Client: The target is a DUF2218 domain-containing protein from Xanthobacteraceae, possibly just one domain of it: MLQARAVFPTSSGSRYLQQLCKHWSHKFTVEFTPETGRIALGNDRVCRLEATPEHLVMVAEAPDAEALEHLEGVIVRHVQRFAFRENLDAVSWSAPQRN

The starting design is a 94-residue minibinder: SEEEKEEIEEEIERLIEEVDRLMKRIIELFKGERIREFFKKQNEEAKETGDYRLLLDMLLAVAEYPEYVDEELKEEIKEAARVLRKLNKLIALQ

Where do they meet?

Consultant: The site spans the target's helical residues Arg15, Gln19, His23, His26, Lys27, His78, Gln80, Arg81 and Phe82, plus loop residues Phe84 and Arg85. The binder faces it with helices 2 and 3 and the loop that follows. All structures and binding effects here come from computer prediction, not laboratory measurement.

Client: What do Y65E and Y68L do together in that binder loop?

Consultant: The mutant is a far poorer predicted binder than the start. Both tyrosines lie against the target's Phe84 and Arg85, and Tyr65 also hydrogen-bonds to Arg15. Without them, no reliable binding arrangement emerges. The broad rings probably supply important surface, though their separate contributions are unclear.

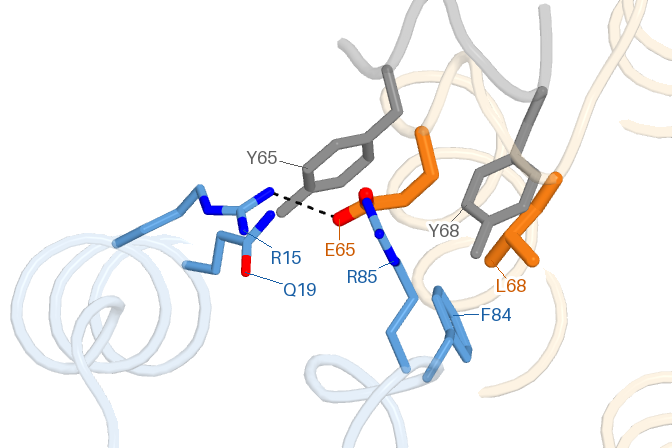
Y65E and Y68L, with old side chains gray, new ones orange, and the target's Arg15, Gln19, Phe84 and Arg85 blue. The close-ups each come from a single predicted structure, whose polar contacts are dashed; the description keeps to bonds found in a majority of the models.

Client: What about L54I, in helix 3?

Consultant: That gives a far better predicted binder, which becomes the running best. Leucine touches the target's His23, His78, Arg81 and Phe82, and isoleucine keeps all but His78. Equally hydrophobic but branched nearer the backbone, it may fit more snugly, although the contacts alone don't explain so large a gain.

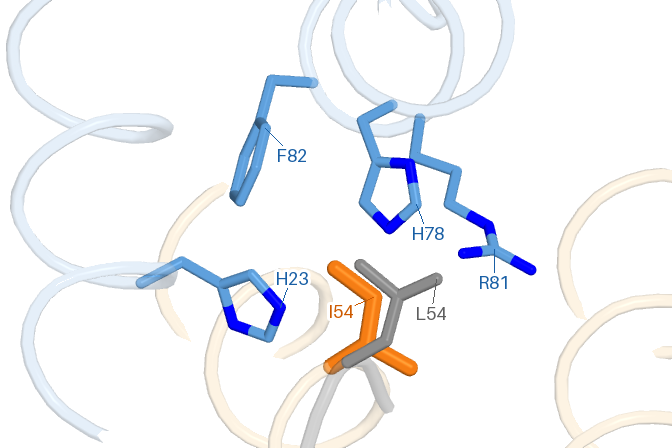
L54I beside the target's His23, His78, Arg81 and Phe82.

Client: On that design, how do E45D in helix 2 and R53E in helix 3 fare?

Consultant: They make a far poorer predicted binder. Glu45 forms salt bridges with the target's Arg77 and Arg81, while the shorter aspartate scarcely reaches Arg81. Arg53 rests against the target's His23 and His26, hydrogen-bonding to the latter, whereas glutamate only grazes His23 and Lys27. A new hydrogen bond from the binder's Arg34 to the target's Phe84 backbone apparently cannot compensate.

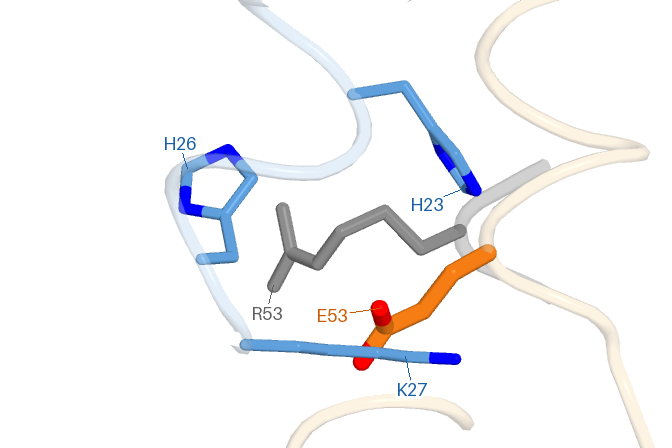
R53E with the target's His23, His26 and Lys27.

Client: And R53Q with Y65F?

Consultant: This one is a poorer predicted binder than the running best. Gln53 preserves arginine's histidine contacts. Phe65, lacking the hydroxyl, stays against the target's Phe84 and Arg85 but leaves Arg15, and the binder's Glu67 loses its salt bridge to Arg85. That points toward the loop, without isolating either mutation.

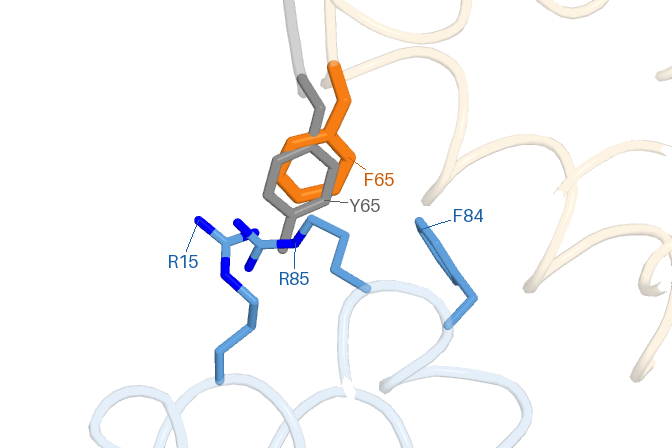
Y65F near the target's Arg15, Phe84 and Arg85.

Client: Suppose R53E is paired with R34K, in helix 2.

Consultant: The result is a poorer predicted binder. Arg34 only brushes the target's Asn87, and lysine makes no lasting contact. Glu53 again loses the packing and hydrogen bond at the histidines, a plausible cost, even though the binder's Asp51 gains a salt bridge to the target's Lys27.

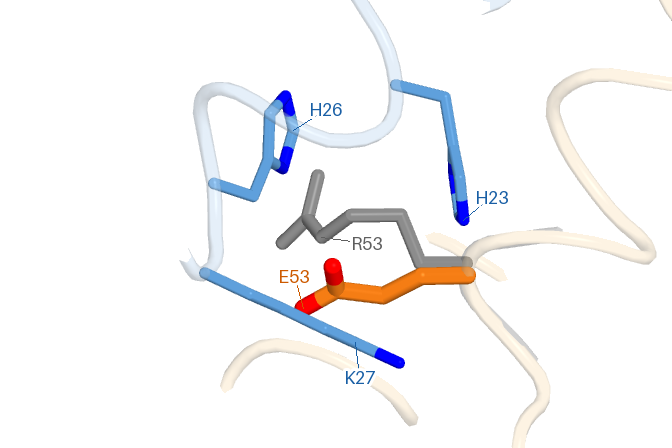
R53E alongside the target's His23, His26 and Lys27.

Client: What does the loop mutation E67Q do?

Consultant: It yields a poorer predicted binder. The salt bridge to the target's Arg85 dwindles to a faint touch. Glutamine is about the size of glutamate, so the negative charge is probably what counts.

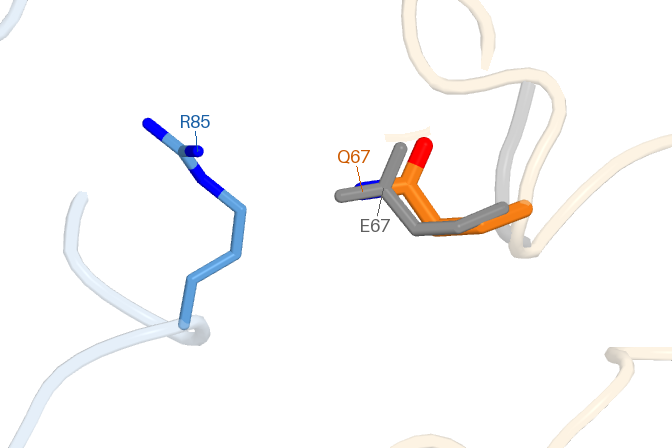
E67Q next to the target's Arg85.

Client: How about F39E, in helix 2, with I54E?

Consultant: That mutant is a far poorer predicted binder. Phe39 hardly meets the target's Phe84, but Ile54 nestles among His23, Arg81 and Phe82, and with both replaced the binder has no dependable placement. Burying a charge at 54 is likely costly, though losing Phe39 could also disturb the binder's fold.

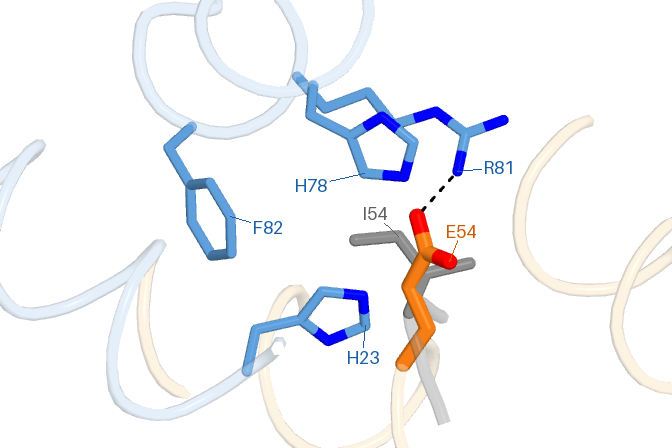
I54E among the target's His23, His78, Arg81 and Phe82.

Client: And E64M, in helix 3?

Consultant: Methionine there makes a poorer predicted binder. Glu64 pairs with the target's positively charged Arg15, while the uncharged replacement merely skims Arg15 and Gln19, apparently offering little in exchange.

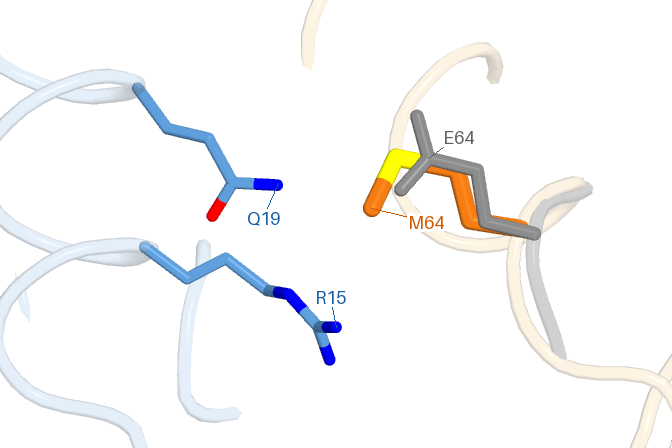
E64M near the target's Arg15 and Gln19.

Client: What if E64Q comes with F38Y, in helix 2?

Consultant: Together they give a poorer predicted binder. Tyr38 lies against the target's Arg81 and Phe84 just as phenylalanine does, but Gln64 gives up the Arg15 salt bridge. That echoes the methionine mutant, although a cost from the added hydroxyl at 38 remains possible.

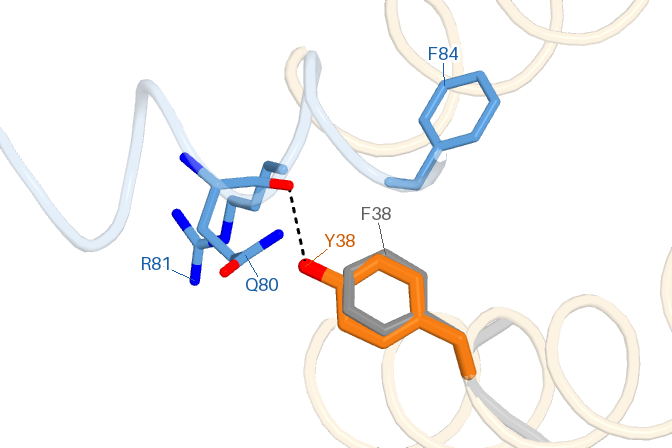
F38Y with the target's Gln80, Arg81 and Phe84.

Client: How does R53N do by itself?

Consultant: It is a poorer predicted binder. Asparagine loses arginine's contact with the target's His26, hydrogen bond included, and only just reaches His23. It seems too short to span both rings.

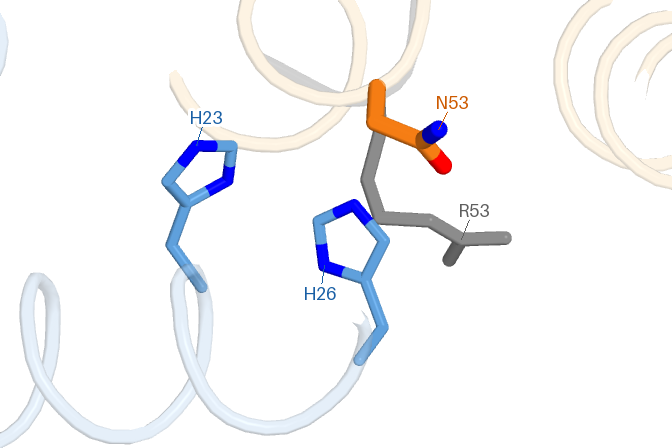
R53N beside the target's His23 and His26.

Client: What happens with Q42Y, in helix 2?

Consultant: A far poorer predicted binder results. Glutamine's hydrogen bond to the target's Arg81 gives way to simple packing. In the binder's loop, Tyr65 also loses the target's Arg85 and Tyr68 loses Phe84, suggesting that the bulky ring shifts the wider interface.

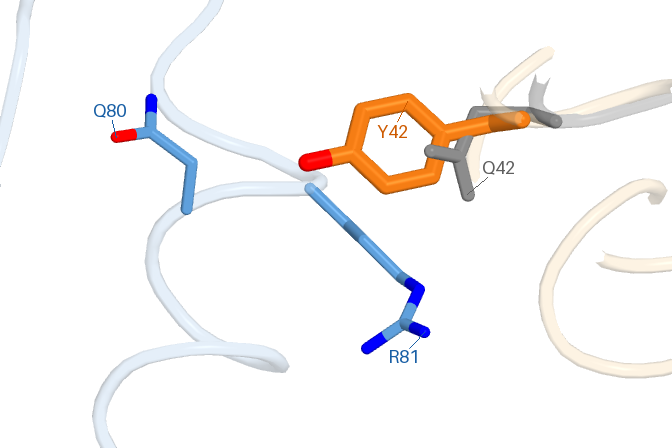
Q42Y near the target's Gln80 and Arg81.

Client: And R53N combined with I54E?

Consultant: The pair makes a far poorer predicted binder. The original residues cover the target's His23, His26, Arg81 and Phe82, but the mutant cannot be placed with any certainty. R53N alone does less harm, and both mutants carrying Glu54 lose a defined pose, which implicates the charge replacing isoleucine.

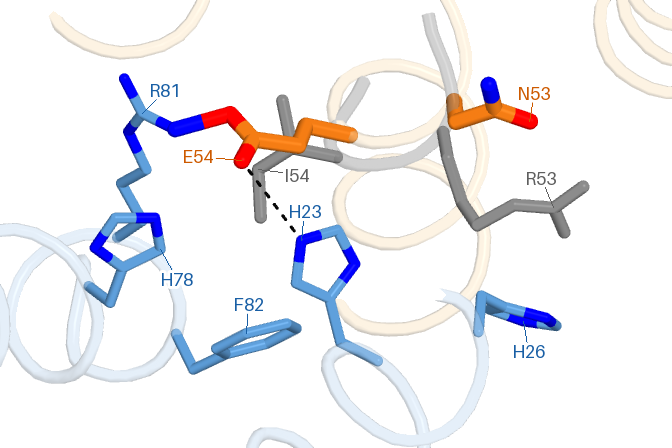
I54E and R53N with the target's His23, His26, His78, Arg81 and Phe82.

Client: What about A61V, in helix 3?

Consultant: Valine gives a poorer predicted binder. Alanine sits against the target's Phe84, and valine adds Gln19 and Phe82. Extra contact need not mean a better fit: the branched side chain may crowd this spot, and it suits a helix less well.

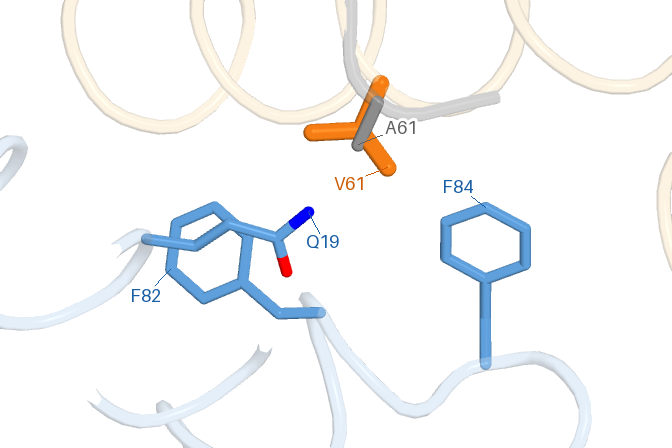
A61V among the target's Gln19, Phe82 and Phe84.

Client: How does R53Q fare with K41E, in helix 2?

Consultant: This is a better predicted binder, and both mutations join L54I in the running best. Neither lysine nor glutamate at 41 steadily touches the target, and Gln53 retains the packing on its His23 and His26 and the hydrogen bond to His26. The contacts therefore don't explain the gain. A more negative binder may suit this arginine-rich site, but neither mutation can take the credit alone.

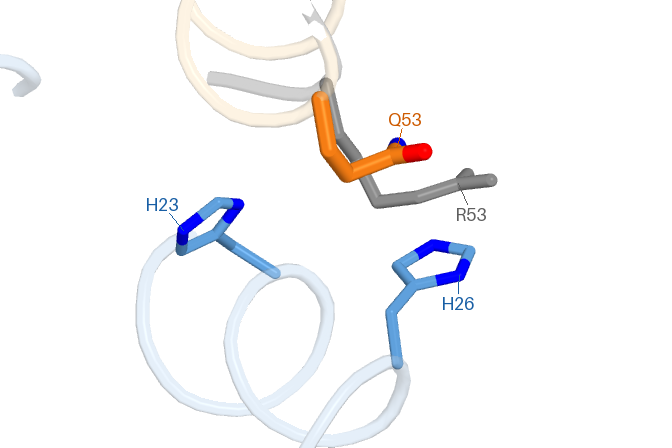
R53Q beside the target's His23 and His26.

Client: From there, what do N43H in helix 2 and E79V in helix 4 do?

Consultant: They produce a poorer predicted binder. Neither position holds a contact with the target, before or after. Yet the binder's Phe38 loses the target's Arg81, and Ala61 loses Phe84, so the effect may be indirect, through the arrangement of the helices.

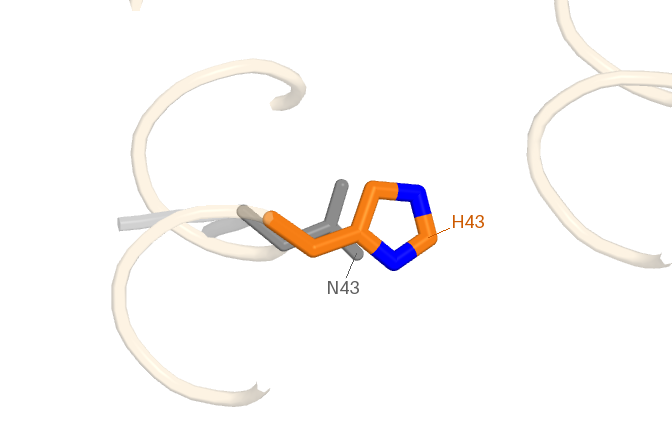
N43H, with no target residue close enough to be drawn.

Client: And D51E, in the loop before helix 3?

Consultant: It too is a poorer predicted binder. Asp51 forms a salt bridge with the target's Lys27, which glutamate hardly touches. The charge is unchanged, so the extra length probably misplaces it.

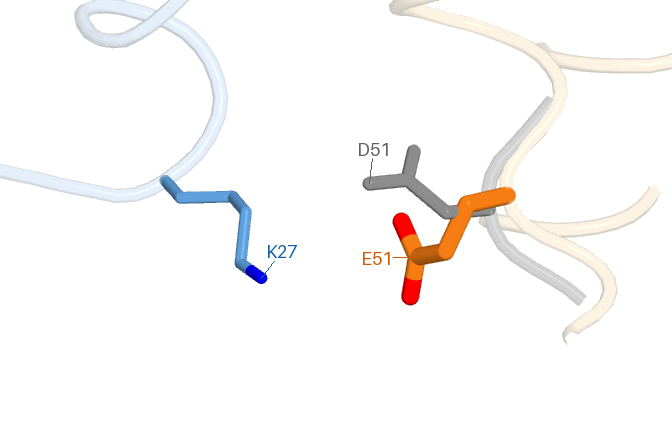
D51E next to the target's Lys27.

Client: Which design comes out on top?

Consultant: The one carrying K41E, R53Q and L54I, a far better predicted binder than the start, with a confidently modelled interface: SEEEKEEIEEEIERLIEEVDRLMKRIIELFKGERIREFFKEQNEEAKETGDYQILLDMLLAVAEYPEYVDEELKEEIKEAARVLRKLNKLIALQ

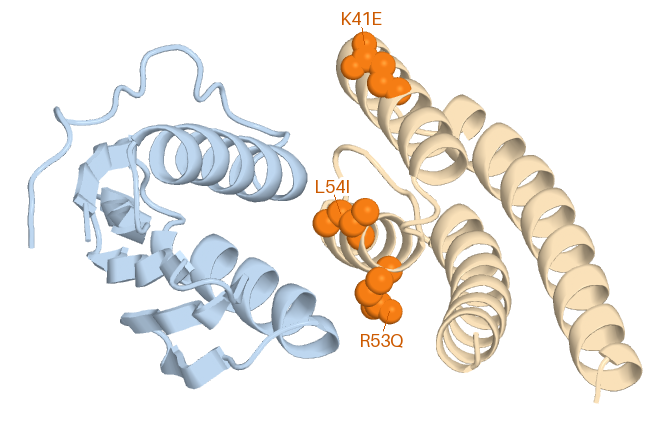
The whole final complex, with the target pale blue, the binder pale orange and side chains that differ from the start as orange spheres.

Client: So what does this target want from a binder?

Consultant: The predictions favor a close-fitting hydrophobic center. That means isoleucine at binder position 54, against the target's His23, Arg81 and Phe82, and a small alanine at 61, with Phe38, Tyr65 and Tyr68 gathered around the target's Phe84. The binder's Ile35, Asp57, Met58 and Val62 also line the interface, though no mutant tests them.

Around that center, they favor well-placed polar partners: Gln42 and Glu45 for the target's Arg81, Asp51 for Lys27, Glu67 for Arg85, and Glu64, which pairs with Arg15 in earlier designs. Position 53 appears to need a long hydrogen-bond donor, glutamine or arginine, to reach His26.

They disfavor a charge at 54, added bulk at 42 or 61, and removal of the loop tyrosines. Neutralizing the acidic partners or altering their length is also best avoided, since even a swap that keeps the charge can lose the salt bridge.